# Designing a minibinder against a pyridoxamine 5'-phosphate oxidase family protein

The target is a pyridoxamine 5'-phosphate oxidase family protein from Hyphomicrobiales, and the sequence here may be just one domain of it.

Target sequence: MNIREMTREECTAMLKSARLGRLGCVRDNRPYVVPIHFAFGDNFIFSFSLLGKKVEWMRVNPRVCLQVDDVGNVHGWKSVVVDGVFEDLPNAPALNPAAPAIDQQGAVSDHEREFAWSLLQKHANWWEPGSLNLGGTPVPAGSHLFYQIKIETISGRQAFR

The site spans strands bearing His37, Phe46 and Phe48, a helical stretch from Glu112 to Trp127, and a loop around Leu134. The binder has 87 residues and faces this surface with two helices.

Starting binder: SSPRERRIARDEALVKALEIAKEQAERNKRIAEEFIAEVRARAAAGGGPSEAEREEEERLLSIVAELEEFIRELEEAIRRLEEKLAQ

Predicted complex (target, then binder):
Amino acid sequence: MNIREMTREECTAMLKSARLGRLGCVRDNRPYVVPIHFAFGDNFIFSFSLLGKKVEWMRVNPRVCLQVDDVGNVHGWKSVVVDGVFEDLPNAPALNPAAPAIDQQGAVSDHEREFAWSLLQKHANWWEPGSLNLGGTPVPAGSHLFYQIKIETISGRQAFR
Amino acid sequence: SSPRERRIARDEALVKALEIAKEQAERNKRIAEEFIAEVRARAAAGGGPSEAEREEEERLLSIVAELEEFIRELEEAIRRLEEKLAQ
Repeated sequence: MNIREMTREECTAMLKSARLGRLGCVRDNRPYVVPIHFAFGDNFIFSFSLLGKKVEWMRVNPRVCLQVDDVGNVHGWKSVVVDGVFEDLPNAPALNPAAPAIDQQGAVSDHEREFAWSLLQKHANWWEPGSLNLGGTPVPAGSHLFYQIKIETISGRQAFR
Repeated sequence: SSPRERRIARDEALVKALEIAKEQAERNKRIAEEFIAEVRARAAAGGGPSEAEREEEERLLSIVAELEEFIRELEEAIRRLEEKLAQ
């Protein structure tokens, strides 16, 4: 089995097409790894996930990594690792009803973002991985965080026969 | 990158999140429809639906209707965002 370094272009192409990765975060010298859905763009990883342990840990130590792979081929695998820094996105602009969205031509307004945001939060029972719940408990408001990871490094390796 | 470019990339990522939600909702709708077909097949084999089978089918149909509405709302949210991002 041969292993080579992937180019930056190969790594970014893989990140653009992927939807699921493994987020690694650290607190008190202990690693924690969980799956996340994400989107790559403009040297950032964007993600939308439940509040909980990973978010608590990233707020204490924002240095994280994300790993994406393609291992479904018996002839080899690809693995890309991103190192970066967690940053909250403003996730509560919808909570100020007296502040109208400034609707500029060619820009997404706060109202459109708020509408989309509310759909994702309201219906998490229907769309998160493994989340089909035929008798589901309502998801509380503010149960999710939209966040970003500012990318510091991207590297990848490919193994092949 | 500029603040404008980052804001555009963030909103494009939000569109991708909506698309992921739509794909999962469509999958869950298909699963619920398969359960309905199974309930109907069992009822037919047993000479007609029991009360429990009717209630299960009604609940599953309600879930399908909720998923259909959610999918429609996701499609509209995606359309609105994509129009603005294209401007």

All structures and binding effects described here are computed, and none has been measured. Each variant makes one mutation in the current lead, the best binder so far, and is compared with it.

## A13L

Q: Binder Ala13, in the first helix, rests against target Phe46. What does leucine do here?

A: The mutation is predicted to be neutral, so the starting design remains the current lead. Leu13 reaches further, adding target Ser47, Phe48 and Phe146, while binder Phe35 loses target Leu134. Extra contacts alone do not guarantee a gain.

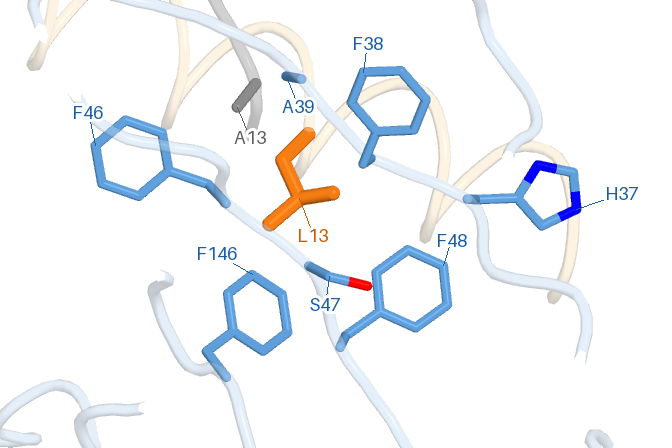
A13L beside target Phe46, Ser47, Phe48 and Phe146, with the old side chain gray, the new one orange and target residues blue. Each close-up shows one of several predicted models, with close polar atoms joined by dashes; the discussion ignores those that don't recur across predictions.

## A17F

Q: One turn along, binder Ala17 only grazes target Leu120. How does phenylalanine fare?

A: It comes out ahead in the prediction, and A17F joins the current lead. The ring meets target His37, Phe38, Phe46, Ser47, Phe48 and Trp127. It probably fills an aromatic hollow that alanine leaves empty. Elsewhere, binder Glu66 gains a hydrogen bond to target Trp126.

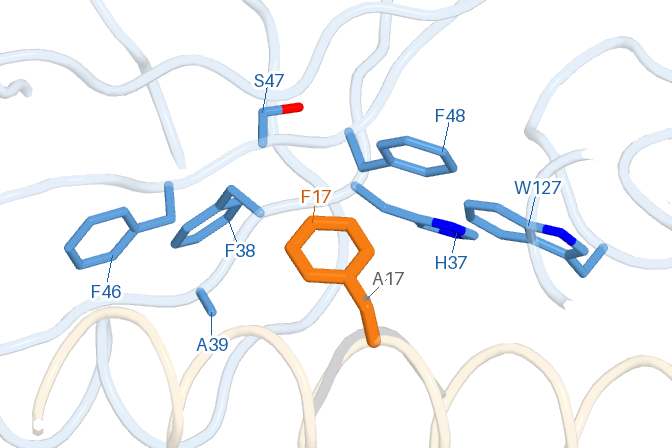
A17F among target His37, Phe38, Phe46, Phe48 and Trp127.

## P3E

Q: Binder Pro3, at the start of the first helix, has no lasting contact with the target. Does glutamate change anything?

A: The swap is predicted to be harmless but no help, and the current lead stands. Glu3 also stays clear of the target, which likely explains the indifference.

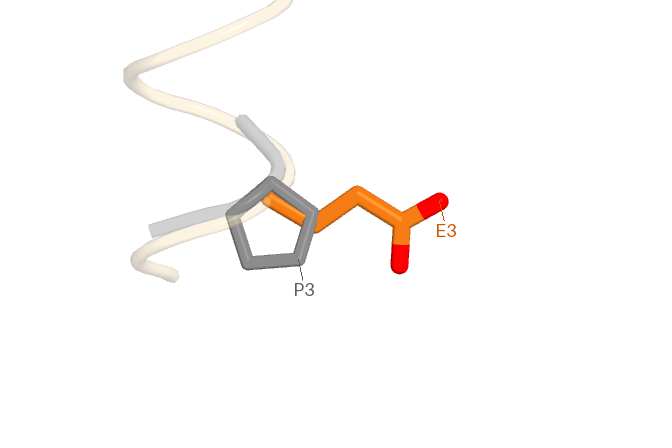
P3E, with no target residue near enough to draw.

## I63F

Q: Binder Ile63, in the second helix, lies against target Trp126. What follows from making it phenylalanine?

A: The variant is a far poorer predicted binder and is dropped. It cannot be placed reliably on the target, so its contacts are unknown. A rigid ring may not fit where the branched chain does.

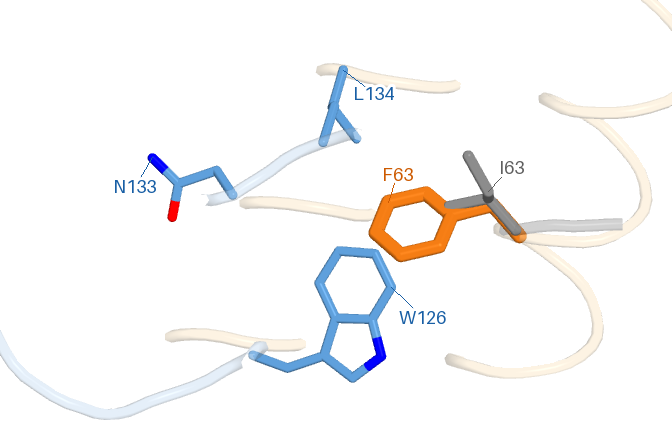
I63F laid onto the earlier design's pose, near target Trp126, Asn133 and Leu134.

## F17E

Q: Binder Phe17 sits among target His37, Phe38, Phe46, Ser47, Phe48 and Trp127. What happens with glutamate?

A: F17E is predicted to be strongly deleterious, and no dependable binding arrangement emerges. The likely cost is twofold: the ring is lost, and a charge would have to give up its water to enter a largely nonpolar hollow.

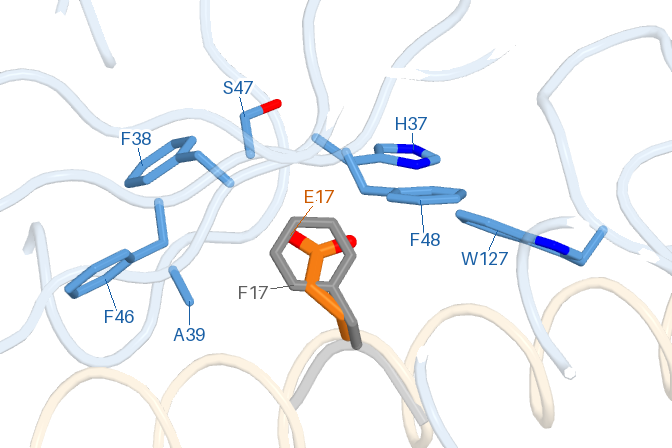
F17E with target His37, Phe38, Phe46, Phe48 and Trp127.

## F17N

Q: How does uncharged asparagine do in place of binder Phe17, amid the same target aromatics?

A: It comes out far behind in the prediction, again with its placement uncertain, so Phe17 stays. Charge is therefore unlikely to be the whole problem. A small polar amide probably cannot replace the ring's broad nonpolar surface.

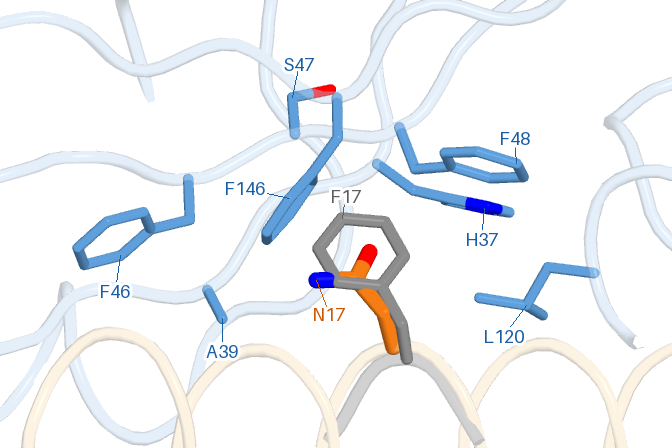
F17N with target His37, Phe46, Phe48, Leu120 and Phe146.

## Q24S

Q: Binder Gln24, in the first helix, leans on target Trp127. What is the effect of serine?

A: The variant is a much better predicted binder and becomes the current lead, now carrying A17F and Q24S. Ser24 keeps the Trp127 contact and adds a hydrogen bond to the backbone of target Trp126. A short side chain plausibly lets the helix nestle close, with its hydroxyl well placed to bond.

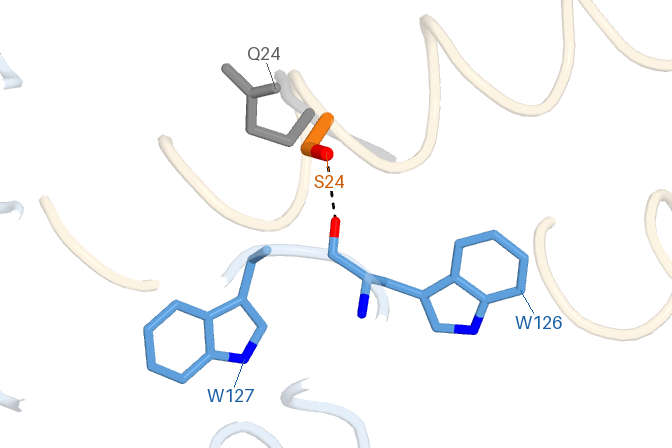
Q24S next to target Trp126 and Trp127.

## R27Q

Q: Binder Arg27, in the first helix, just brushes target Asn133. How does glutamine compare?

A: The prediction puts it far behind, so Arg27 is kept. Gln27 makes no persistent target contact. Binder Asn28 and Glu66 lose their contacts with target Trp126, although binder Glu73 gains a salt bridge to target Lys122. Arginine may support its neighbors indirectly, but its own faint contact does not explain so large a drop.

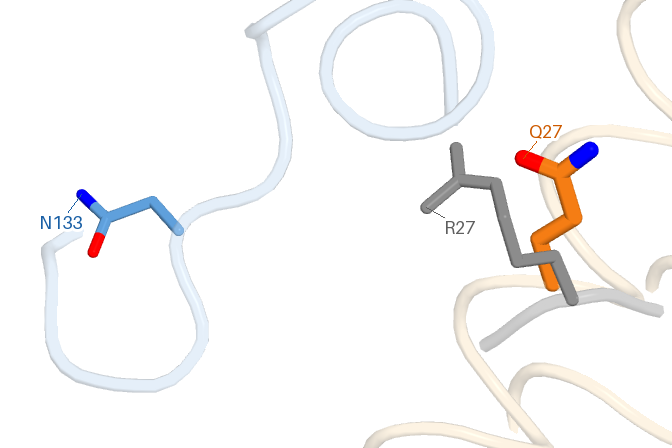
R27Q near target Asn133.

## L18V

Q: In the first helix, binder Leu18 lies against target Ala116 and Leu120. What does valine bring?

A: L18V is predicted to be very harmful and is discarded. Val18 keeps Leu120 but no longer reaches Ala116. The shorter chain probably leaves a gap against the target helix, and valine's branching near the backbone also suits helices less well.

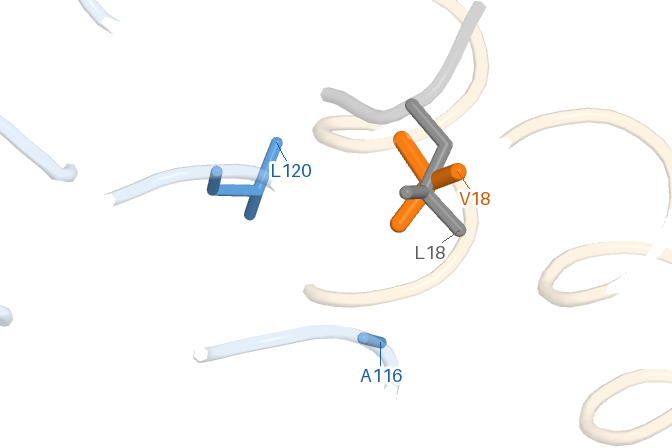
L18V facing target Ala116 and Leu120.

## N28D

Q: Binder Asn28, in the first helix, touches target Trp126 and hydrogen-bonds to the backbone of target Leu134. How does the similarly shaped aspartate fare?

A: It is a far poorer predicted binder, so Asn28 remains. Asp28 trades both contacts for target Leu132, and binder Glu66 and Leu67 also lose Trp126. Asparagine's amide can donate a hydrogen bond to a backbone carbonyl, whereas a carboxylate cannot, which may be the decisive difference.

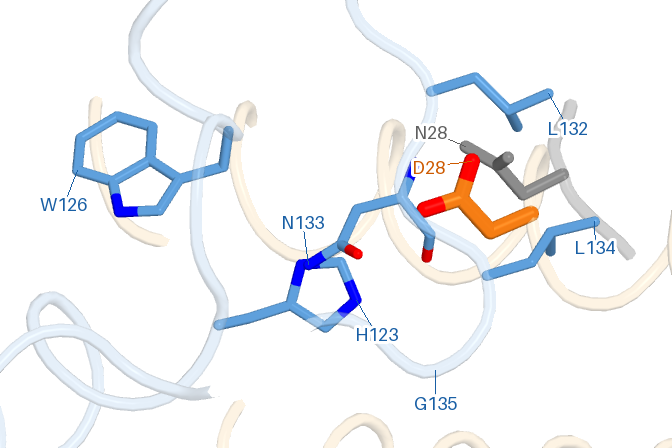
N28D with target Trp126, Leu132, Asn133 and Leu134.

## F70N

Q: From the second helix, binder Phe70 covers target Leu119, His123 and Trp126. What does asparagine do?

A: This mutation is predicted to be highly deleterious and is not kept. Asn70 retains only His123, and binder Phe17 slips away from target His37 and Phe48. The large ring likely both buries the target helix and steadies the rest of the interface.

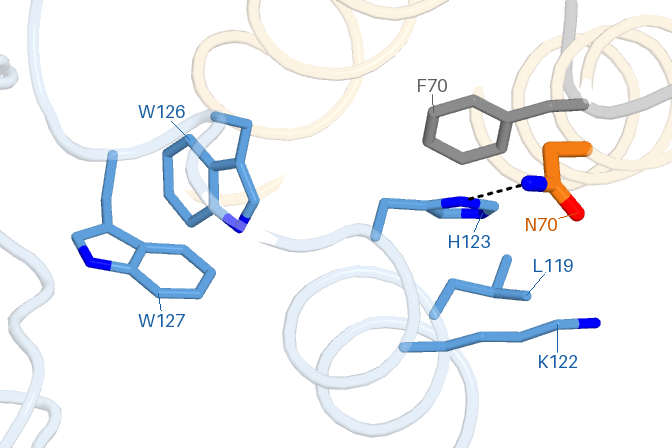
F70N opposite target Leu119, His123 and Trp126.

## R10P

Q: Binder Arg10, in the first helix, lies along target Phe46 and Phe146 and forms a salt bridge with target Asp103. What comes of proline?

A: The variant falls far behind the current lead in the prediction. Pro10 holds no stable contact, and binder Ser1 and Arg6 lose target Asp42 and Phe44, respectively. Besides removing arginine's interactions, proline lacks the backbone NH that a helix needs, so it probably distorts this end of the binder.

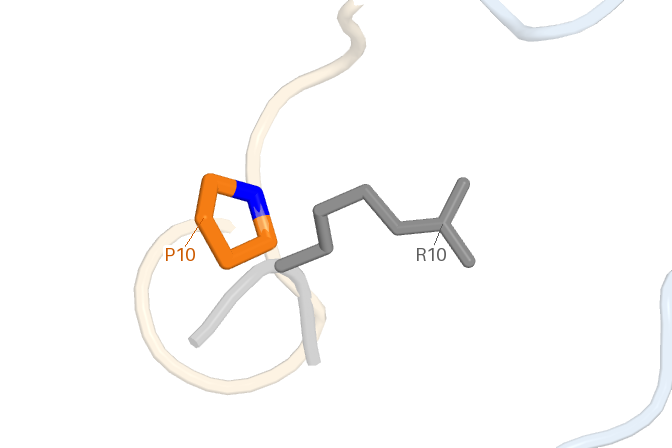
R10P with the old binder laid onto the new pose and no target residue close enough to show.

## A32D

Q: Binder Ala32, in the first helix, makes only glancing contact with target Leu134. What about aspartate?

A: A32D is predicted to be very harmful, and alanine stays. Asp32 finds no regular partner, binder Phe35 loses target Leu134, and binder Asn28 and Glu66 lose target Trp126. A charge with poor helix propensity may unsettle this nonpolar corner.

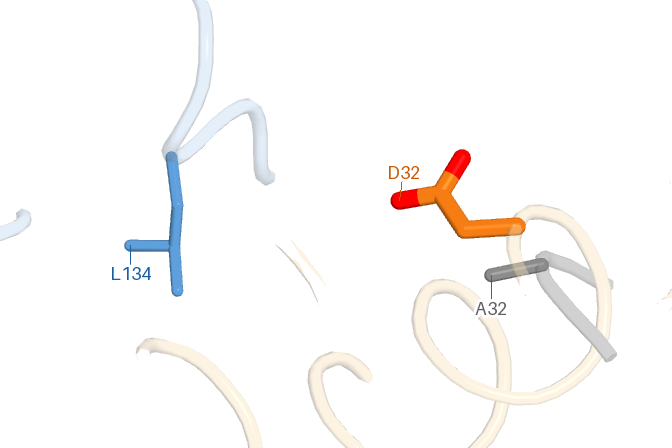
A32D near target Leu134.

## F17L

Q: In the current lead, binder Phe17 contacts target His37, Phe38, Phe46, Ser47 and Phe48. How does another hydrophobic residue, leucine, perform?

A: Leucine makes a much poorer predicted binder, so Phe17 is retained. Leu17 merely skims target His37, Phe46, Leu120, Trp126 and Phe146. Taken with alanine, glutamate and asparagine, this suggests that the hollow needs the size and flat shape of a ring as well as hydrophobicity.

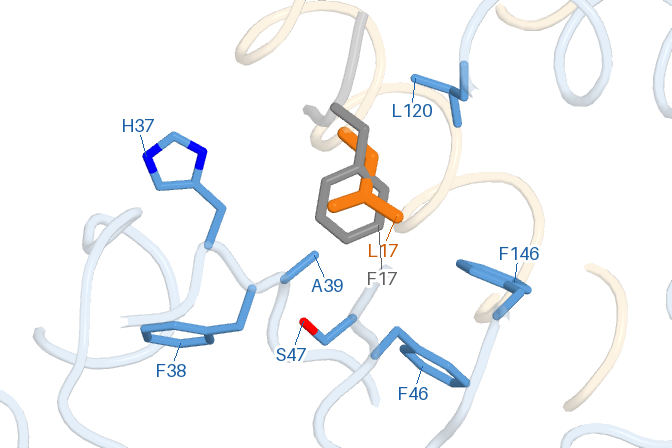
F17L among target His37, Phe38, Phe46, Leu120 and Phe146.

## A21L

Q: Binder Ala21, in the first helix, sits against target Trp127. What happens with leucine?

A: The change is predicted to be strongly deleterious and is set aside. Leu21 adds target Phe48 and Leu120, but the binder shifts on the target, and binder Arg6 and Ala9 lose target Phe44 and Gly41, respectively. The added bulk seems to push the helix out of position.

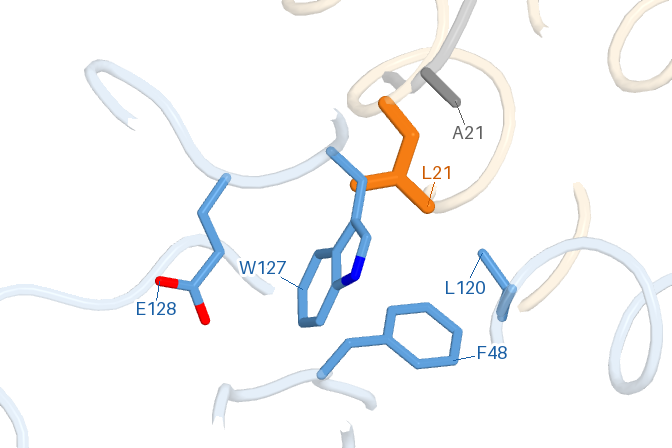
A21L beside target Phe48, Leu120 and Trp127.

## A9V

Q: Early in the first helix, binder Ala9 rests on target Gly41 and Phe46. How does valine fare?

A: It comes out far behind in the prediction, leaving Ala9 in place. Val9 keeps both contacts and adds target Asp42, while binder Lys16 loses target Arg19. Crowding or valine's weaker helix preference may contribute, though the contacts do not clearly account for the loss.

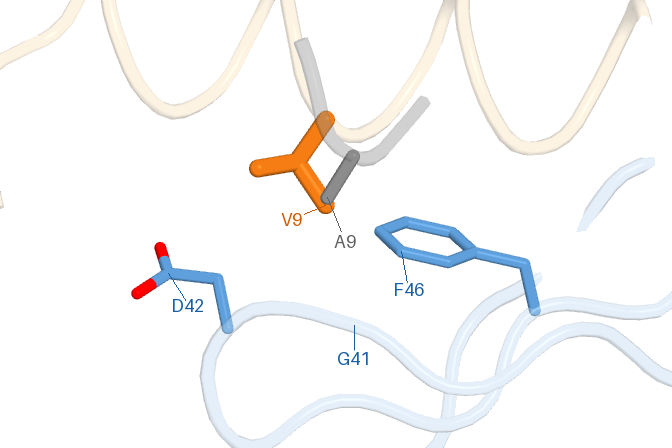
A9V against target Gly41, Asp42 and Phe46.

## L81K

Q: Binder Leu81, late in the second helix, lightly touches target Ala116. What does lysine do?

A: L81K is predicted to be very harmful, and the current lead is unchanged. Lys81 does form a salt bridge with target Asp110, so the new contact does not explain the result. An exposed ion pair is often worth little, and leucine may help hold the binder's own helices together.

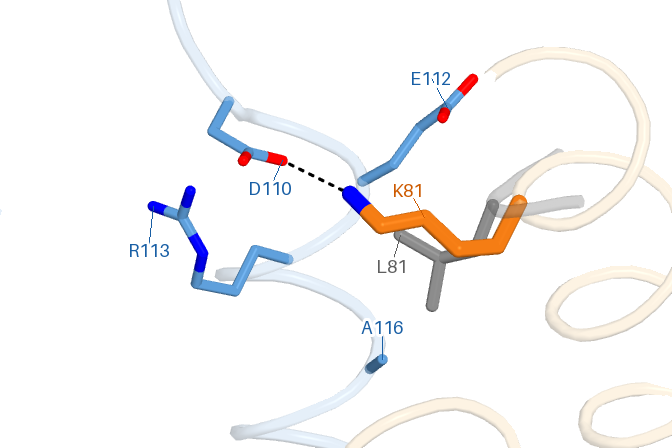
L81K near target Asp110, Glu112, Arg113 and Ala116.

## The resulting design

The best design overall carries A17F and Q24S. It is a far better predicted binder than the starting design, and its interface is modelled with confidence.

Final binder: SSPRERRIARDEALVKFLEIAKESAERNKRIAEEFIAEVRARAAAGGGPSEAEREEEERLLSIVAELEEFIRELEEAIRRLEEKLAQ

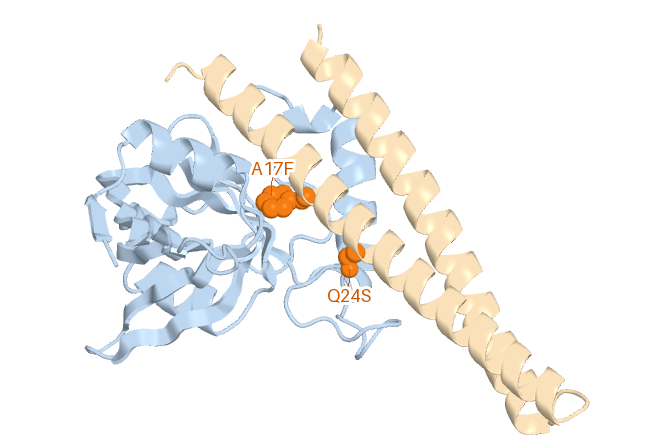
The whole final complex, with the target pale blue, the binder pale orange and the side chains changed from the start as orange spheres.

## What this target wants

The predictions favor large nonpolar anchors: binder Phe17 in the hollow lined by target His37, Phe46 and Phe48, binder Leu18 against target Ala116 and Leu120, and binder Phe70 across target Leu119, His123 and Trp126. They also favor compact polar residues that bond to the target's backbone, with binder Ser24 reaching Trp126 and binder Asn28 reaching Leu134. Binder Arg10 pairs its charge with target Asp103 while lying along aromatic rings.

Binder positions 9, 21 and 32 do better as alanine than with the larger residues tried, and Arg27, Ile63 and Leu81 each outperform their one tested replacement. Position 3 tolerates glutamate, and position 13 tolerates leucine, though only tested before Phe17 is present.

The predictions argue against shrinking the anchors or making them polar, adding bulk where the helices lie close to the target, placing aspartate near target Leu134, and putting proline within the first helix's binding stretch.